# Side-chain changes in a minibinder against DNA polymerase III subunit beta

The starting design is a 73-residue minibinder that lays two helices and their connecting loop against its target, DNA polymerase III subunit beta.

Target sequence, possibly a single domain of the protein: MPPLTTDLLDQITQRLVTALQPEQIILFGSYAYGEPTADSDIDLLVIVSQSDEPRYRRARVAYKALRGLGIPKDILVMTREEVERKKNVVSSLVCQAIRQGKVLYG

Starting binder: SEDDDDVRRLLRKVIILIRQADKTDDNKEEILELIDVHFYLAKEDVYDEDIDSDVIAAFKDVRRRVRKFKRNQ

Backbone model:
């Protein structure tokens, strides 16, 4: 994996913004607030205003947008409404991402 | 290939999530949803992209585990 530099984060952000026109992109997990290892994924939560697609189809758009960067990635694309329903569930990934994640966009 | 690597990571995540669901009731609904998201994302790549046969075999093993897991819920 290439180093997770500011330039790489900007490339990730720009590709996701172009592909999904999101409200927000949040980096979470070990690269945001943990100790990443060689096996760690770059965990990204992309928040869109609305979607008519199931979550896995939205995620596929995001995965295709990041092809070629050679990064180990785990991308979730949620609507604002879905995030609002889960942000106060203390054990949820959404709650952790909102409270401890690094906002890359929005 | 990058697609092969992405599928391997998705499949590993499915296995991790199944183990988490077996150990907790706390946020089980979210874990079940995440299992589906990661599994169907991997399935679409296996079907639509040029994926190595060893990765396809791993997908079939994980698919069997997901089916067993869902029967026990």
């Amino acid at each position: 994996m290439p180093p997770l530099t500011t330039d790489l984060l900007d490339q990730i952000t720009q590709r996701l913004v172009t592909a999904l026109q999101p409200e927000q992109i949040i980096l979470f997990g070990s690269y945001a607030y943990g100790e990443p290892t060689a096996d760690s994924d770059i965990d990204l939560l992309v928040i869109v205003s609305q979607s008519d697609e199931p979550r896995y189809r939205r995620a596929r758009v995001a995965y295709k947008a990041l092809r070629g960067l050679g990064i180990p990635k785990d991308i979730l694309v949620m609507t604002r409404e879905e995030v609002e329903r889960k942000k106060n569930v203390v054990s949820s990934l959404v709650c952790q991402a909102i409270r401890q994640g690094k906002v890359l966009y929005g | 290939s990058e697609d092969d690597d992405d599928v391997r990571r998705l499949l590993r995540k499915v296995i991790i999530l199944i183990r988490q669901a077996d150990k907790t009731d706390d946020n089980k609904e979210e874990i079940l949803e995440l299992i589906d998201v990661h599994f169907y994302l991997a399935k679409e790549d296996v079907y639509d992209e040029d994926i190595d046969s060893d990765v396809i075999a791993a997908f079939k093993d994980v698919r069997r585990r997901v089916r067993k897991f869902k029967r026990n819920q």

Binder helix 1 runs past target Arg67, Lys73, Asp41 and Asp74. The loop meets target Ser91, and helix 2 extends from target Leu93 along the helix bearing Arg55, Tyr56, Arg60 and Tyr63. All structures and effects on binding here are computed predictions, and none has been measured.

## Asp26 to Pro

Binder Asp26, in the loop, hydrogen-bonds to target Ser91. For the proline variant, predicted affinity improves over the start. Pro26 has no lasting contact with the target, and binder Asn27 stops packing against Ser91, so the contacts don't explain the gain; proline may stiffen the loop. This design becomes the incumbent, the best so far and the basis for further changes.

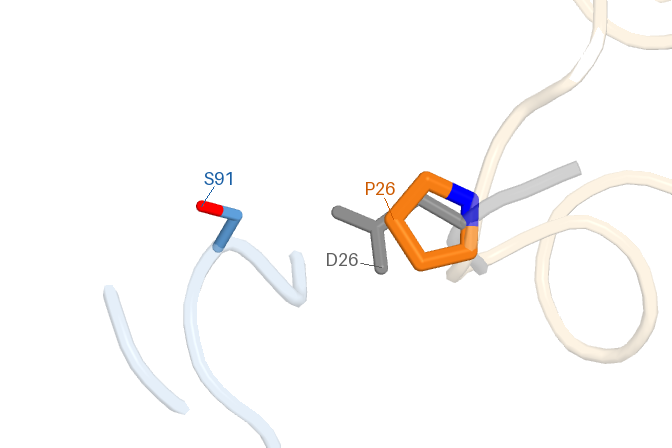
Asp26 to Pro near target Ser91, with the old side chain gray, the new one orange and the target blue. Throughout, dashed lines are the polar contacts of just the one model drawn; some don't hold up in repeat predictions, and the text doesn't count them.

## Tyr40 to Phe

On helix 2, binder Tyr40 rests against target Tyr56. With phenylalanine, modelled binding holds steady versus the incumbent. The ring still meets Tyr56, which suggests the hydroxyl adds little. The incumbent keeps its tyrosine.

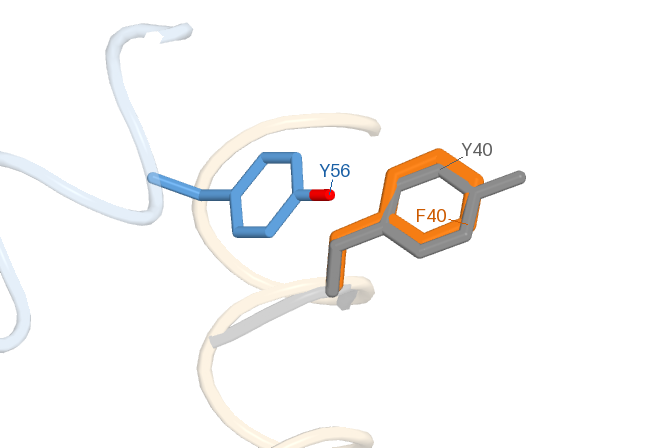
Tyr40 to Phe beside target Tyr56.

## Arg12 to His

Binder Arg12, on helix 1, forms a salt bridge with target Asp41. The computed result for histidine is weaker binding. His12 finds no stable partner, probably because it is too short and too seldom charged to pair with the carboxylate. Arg12 stays.

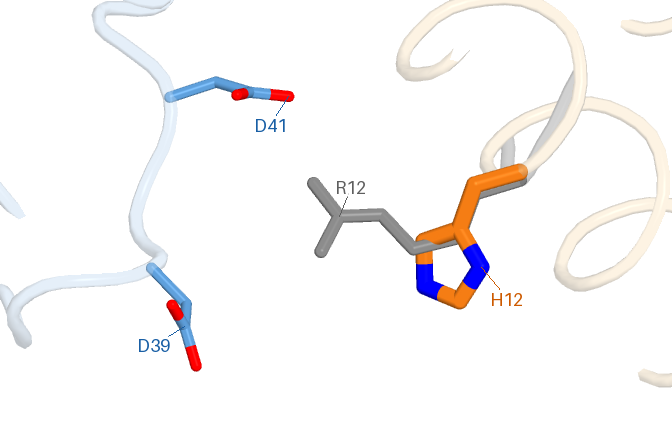
Arg12 to His with target Asp39 and Asp41.

## Glu44 to Trp

Binder Glu44, on helix 2, lies against target Tyr56 and Arg60 and pairs its charge with Arg57 and Arg60. With tryptophan here, predicted binding goes down sharply. The indole touches the same residues but cannot form salt bridges, so the likely loss is charge complementarity at this basic patch. The change is dropped.

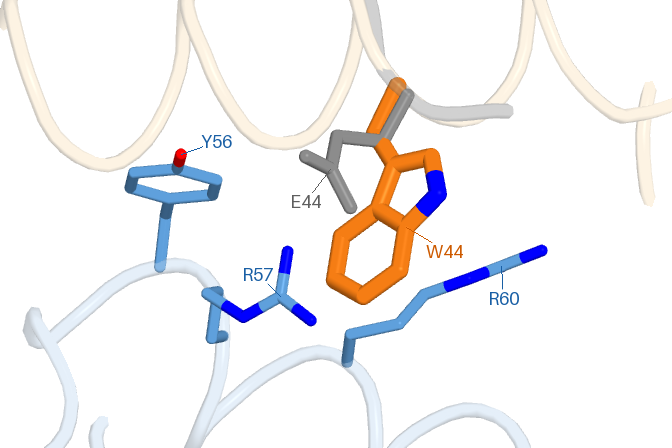
Glu44 to Trp among target Tyr56, Arg57 and Arg60.

## Glu33 to Met

Earlier on helix 2, binder Glu33 makes salt bridges to target Arg55 and Lys86. For the methionine variant, predicted affinity declines steeply. The binder sits differently, with Met33 against target Arg55, Tyr56 and Leu76. The charged links seem to help set the helix's position, which a neutral side chain of similar length cannot do. Glu33 is retained.

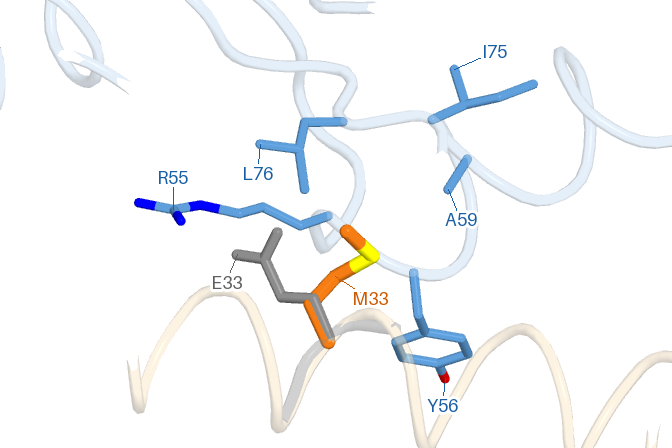
Glu33 to Met near target Arg55, Tyr56 and Leu76, with the old binder laid onto the new pose.

## Asp48 to Gln

At the end of helix 2, binder Asp48 leans on target Arg60 and forms a salt bridge with it. With glutamine, modelled binding is about level with the incumbent. Gln48 hydrogen-bonds to Arg60 instead, perhaps enough because neighbouring binder acids already balance that arginine. The change is not carried forward.

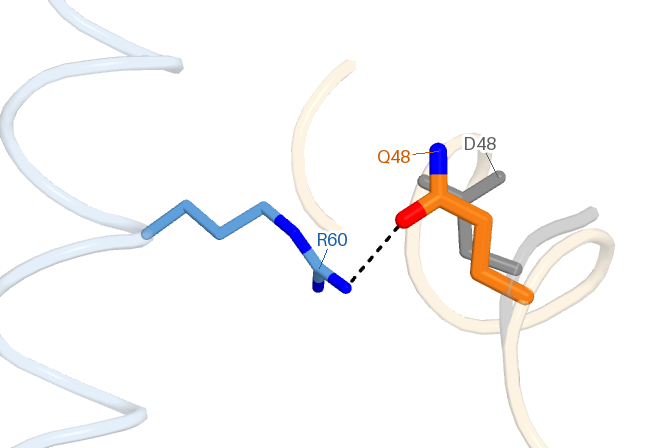
Asp48 to Gln beside target Arg60.

## Glu2 to Tyr

Binder Glu2, at the start of helix 1, touches target Arg67, hydrogen-bonds to the backbone of Gly68 and Gly70, and pairs with Lys73. Tyrosine is computed to bind more weakly. Of those contacts it keeps only the packing against Arg67, suggesting that this target loop prefers a carboxylate to a ring. Glu2 remains.

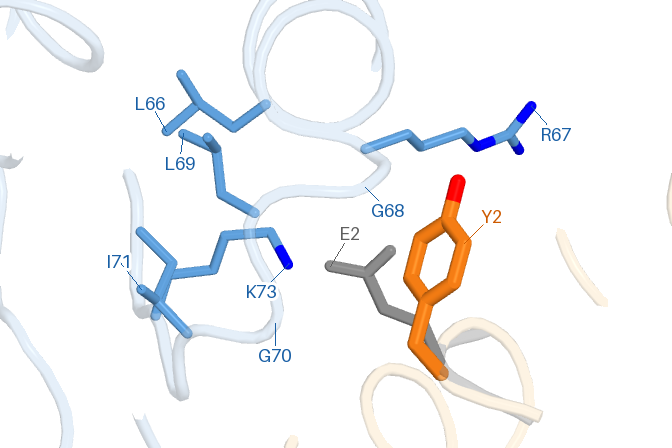
Glu2 to Tyr with target Arg67, Gly68, Gly70 and Lys73.

## Tyr40 to Val

Here binder Tyr40, the partner of target Tyr56, becomes a small branched residue. Predicted binding goes down a long way. Val40 still reaches Tyr56, but binder Glu44 loses its bridge to target Arg57 and its packing against Arg60, and binder Asp6 comes off target Tyr63. Since phenylalanine is tolerated, an aromatic ring probably helps seat the helix. Tyr40 is kept.

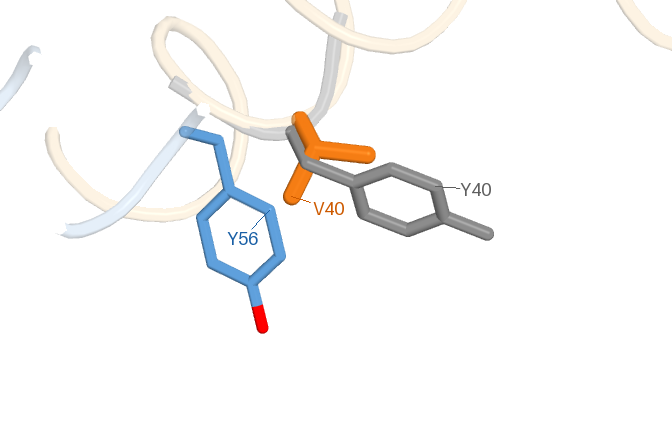
Tyr40 to Val beside target Tyr56.

## Glu33 to Asp

This change shortens the binder acid that spans target Arg55 and Lys86 by one methylene. For the aspartate variant, predicted affinity falls greatly. Asp33 holds Arg55 but loses Lys86, and the binder shifts: its loop gains contacts at target Ser91 and Leu93, while its Glu2 leaves target Arg67, Gly68 and Gly70. Taken with methionine, this implies that position 33 needs reach as well as charge. The incumbent stands.

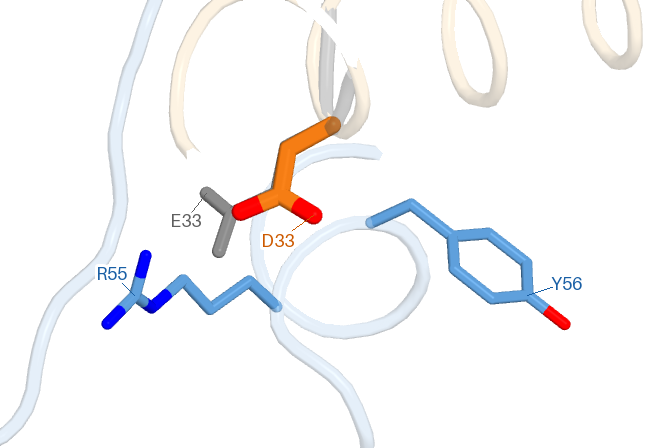
Glu33 to Asp near target Arg55 and Tyr56, with the old binder laid onto the new pose.

## Asp3 to Val

Binder Asp3, on helix 1, forms a salt bridge with target Arg67. With valine, modelled binding improves over the incumbent. Val3 packs against Arg67, which now pairs with binder Asp6 and Asp45 and releases Glu49; binder Asn27 also regains its packing against target Ser91. Plausibly valine supports the arginine's aliphatic stem while other acids satisfy its charge. The new incumbent carries Val3 and Pro26.

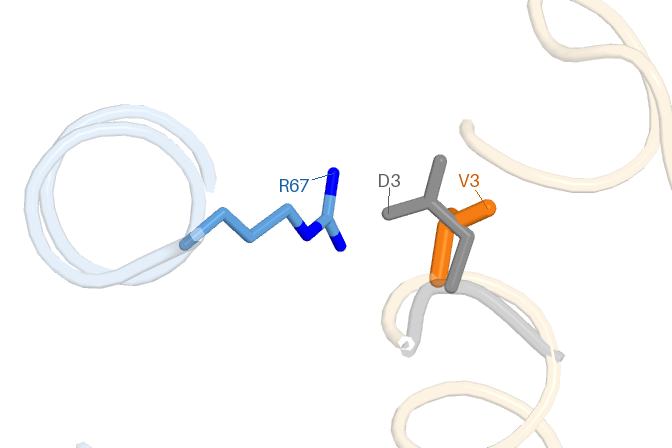
Asp3 to Val beside target Arg67.

## Lys13 to Asn

Further along helix 1, binder Lys13 pairs with Asp74 on a target strand. The computed result for asparagine is much weaker binding. Asn13 makes no persistent target contact, presumably lacking the length and positive charge to engage Asp74. Lys13 stays.

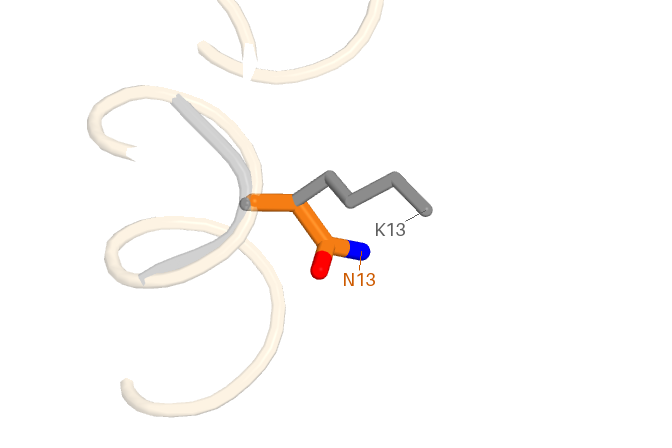
Lys13 to Asn, with the old binder laid onto the new pose and no target residue close enough to draw.

## Arg9 to Lys

Binder Arg9, on helix 1, bridges to target Asp41 and lies against Pro72. With lysine, predicted binding goes down markedly. Lys9 keeps those interactions, so its contacts don't explain the drop, although binder Glu30 does lose its packing against target Leu93. The broad guanidinium group may offer a geometry that an amine cannot. Arg9 is retained.

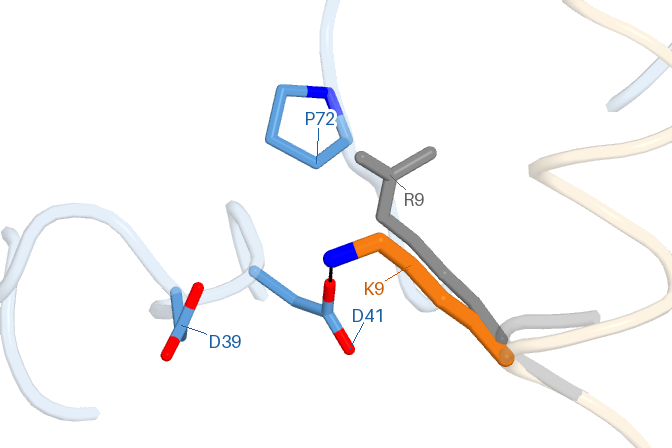
Arg9 to Lys with target Asp39, Asp41 and Pro72.

## Leu41 to Tyr

Binder Leu41, midway along helix 2, nestles among target Ala59, Arg60 and Tyr63. For the tyrosine variant, predicted affinity declines substantially. Tyr41 still touches Arg60 and Tyr63 and adds a hydrogen bond to target Arg67, but loses Ala59. The ring probably fits poorly into the recess that leucine fills. The change is discarded.

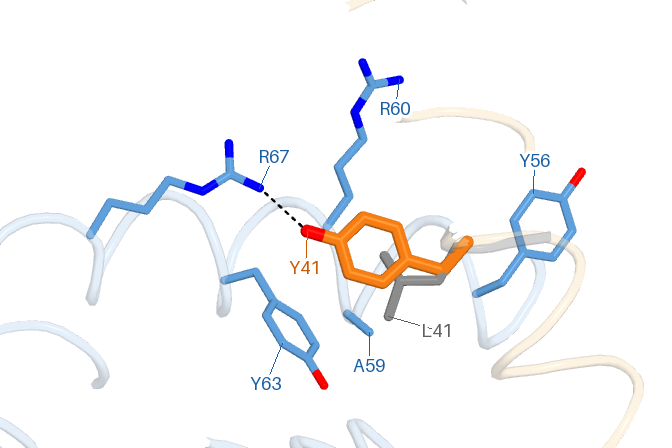
Leu41 to Tyr among target Ala59, Arg60, Tyr63 and Arg67.

## Glu2 to Asp

Binder Glu2, which engages target Arg67, Gly68, Gly70 and Lys73, becomes the shorter acid. Modelled binding holds roughly steady against the incumbent. Asp2 gives up the Gly70 hydrogen bond but keeps the rest, so the carboxylate seems to matter more here than its exact reach. The incumbent keeps Glu2.

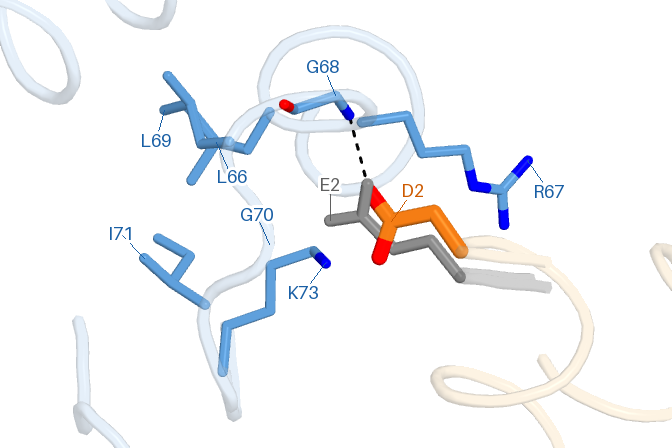
Glu2 to Asp with target Arg67, Gly68, Gly70 and Lys73.

## Glu30 to Lys

Near the start of helix 2, binder Glu30 sits against target Ser92 and Leu93 and hydrogen-bonds to the backbone of Leu93 and Val94. Lysine is computed to bind far more weakly. The binder cannot be placed reliably, so its new contacts are unknown. A likely cause is that lysine cannot accept hydrogen bonds from backbone amides. Glu30 remains.

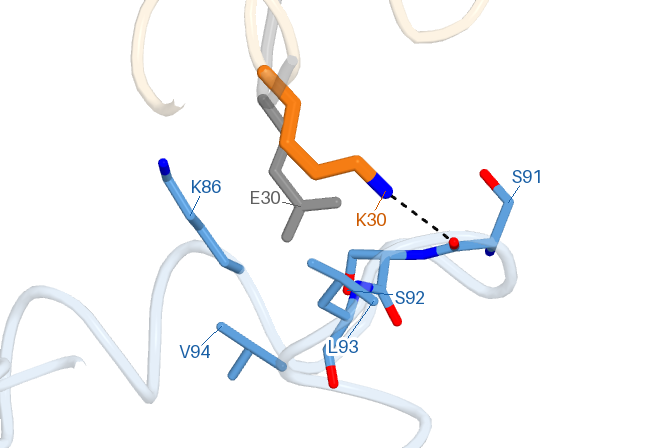
Glu30 to Lys near target Lys86, Ser92, Leu93 and Val94.

## Glu2 to His

Histidine now replaces binder Glu2 beside target Lys73 and the loop from Arg67 to Gly70. Predicted binding goes down heavily. The binder's placement is too uncertain to read contacts from, but the result agrees with tyrosine and aspartate in suggesting a need for negative charge. The incumbent is unchanged.

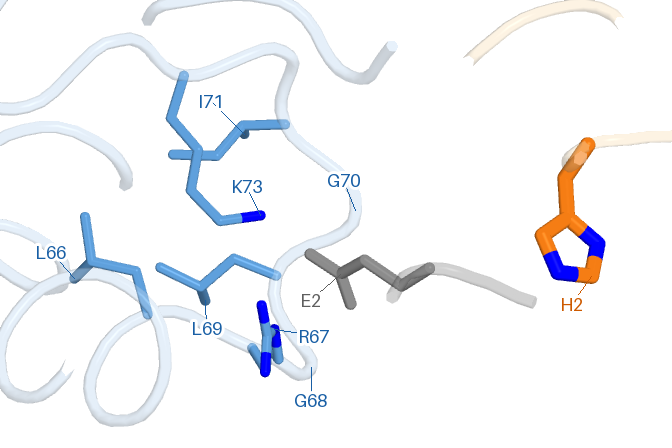
Glu2 to His near target Arg67, Gly68, Gly70 and Lys73, with the variant laid onto the earlier design's pose.

## Val37 to Arg

Binder Val37, on helix 2, tucks against target Arg55 and Tyr56. For the arginine variant, predicted affinity drops steeply. Arg37 gains a salt bridge to target Glu82 and hydrogen bonds to the backbone of Arg55 and Val77, but brings its positive charge close to Arg55 and Arg58. Binder Asp6, Glu44 and Glu49 also lose contacts. Repulsion and bulk probably outweigh the new bonds, and Val37 stays.

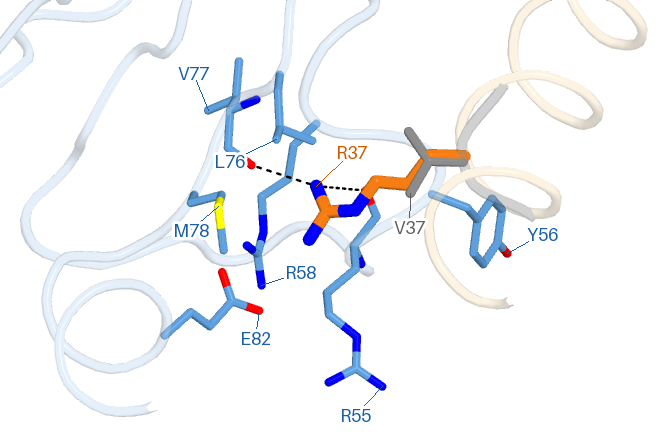
Val37 to Arg among target Arg55, Tyr56, Arg58, Val77 and Glu82.

## Glu30 to Phe

An aromatic ring replaces binder Glu30, which bonds to the target backbone at Leu93 and Val94. Modelled binding deteriorates greatly versus the incumbent. Phe30 lies against target Lys86, Leu93 and Val94 without those hydrogen bonds. As with lysine, the missing acceptor is the likely problem. Glu30 is kept.

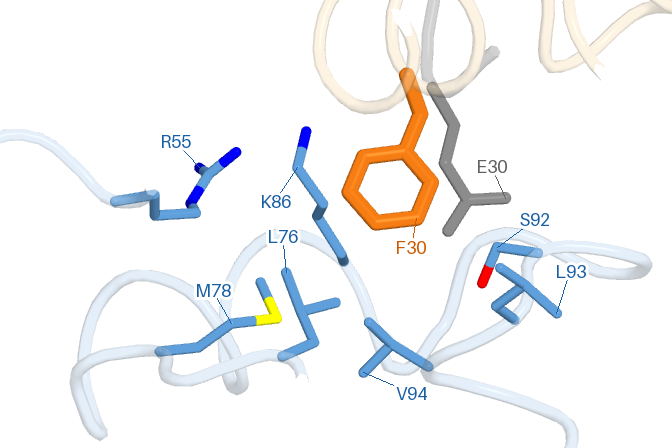
Glu30 to Phe with target Lys86, Ser92, Leu93 and Val94.

## Asn27 to Tyr

In the binder loop, Asn27 touches target Ser91 and hydrogen-bonds to its backbone. The computed result for tyrosine is much weaker binding. Tyr27 keeps the packing but loses the hydrogen bond, and a new bridge from binder Lys13 to target Asp43 does not compensate. The small amide probably pins the loop in place. Asn27 stays.

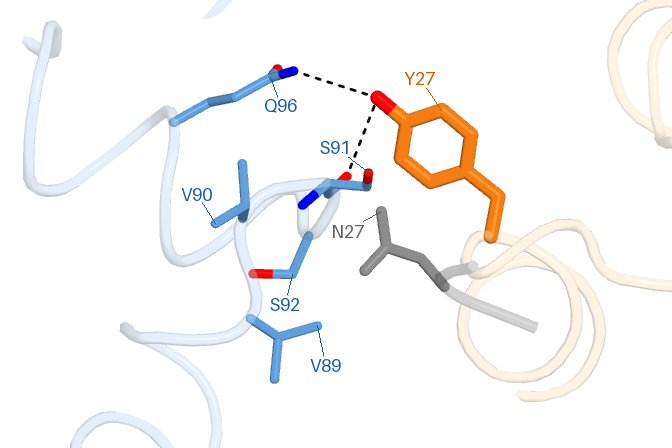
Asn27 to Tyr near target Val89, Val90, Ser91 and Ser92.

## The resulting design and what the target wants

The best design overall combines Asp3 to Val with Asp26 to Pro. It is predicted to bind far better than the start, and its interface is modelled with confidence.

Final binder: SEVDDDVRRLLRKVIILIRQADKTDPNKEEILELIDVHFYLAKEDVYDEDIDSDVIAAFKDVRRRVRKFKRNQ

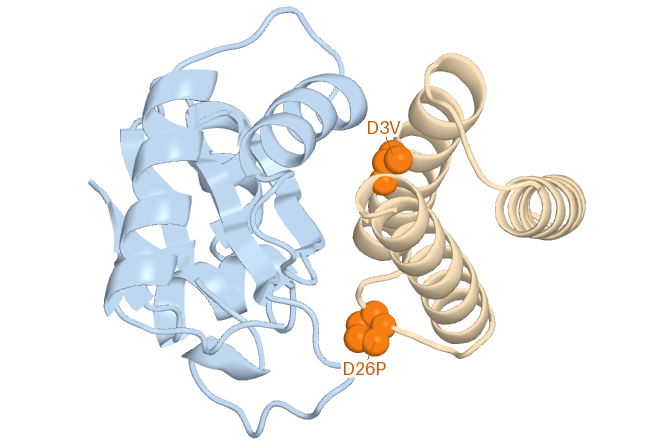
The final complex, with the target pale blue, the binder pale orange and the changed side chains, Val3 and Pro26, as orange spheres.

The predictions favor a binder that matches the target's charges patch by patch. On helix 1, that means an acid of either length at position 2 for target Lys73 and the nearby backbone, and valine at 3 against target Arg67. Binder Arg9 and Lys13 answer target Asp41 and Asp74, and arginine is preferred to histidine at 12. In the binder loop, the predictions favor proline at 26 and a small hydrogen-bonding amide at 27.

On helix 2, they favor glutamate at 30 for the target backbone at Leu93 and Val94, at 33 to span Arg55 and Lys86, and at 44 for Arg57 and Arg60. Between these, the binder does best with compact aliphatic residues at 37 and 41 and an aromatic ring at 40. The hydroxyl at 40 and the charge at 48 appear dispensable.

The predictions argue against trading the polar anchors for hydrophobic bulk, enlarging binder positions 37 or 41, or putting positive charge beside target Arg55. Even changes that preserve charge deserve caution, since lysine at 9 and aspartate at 33 each carry a large predicted cost.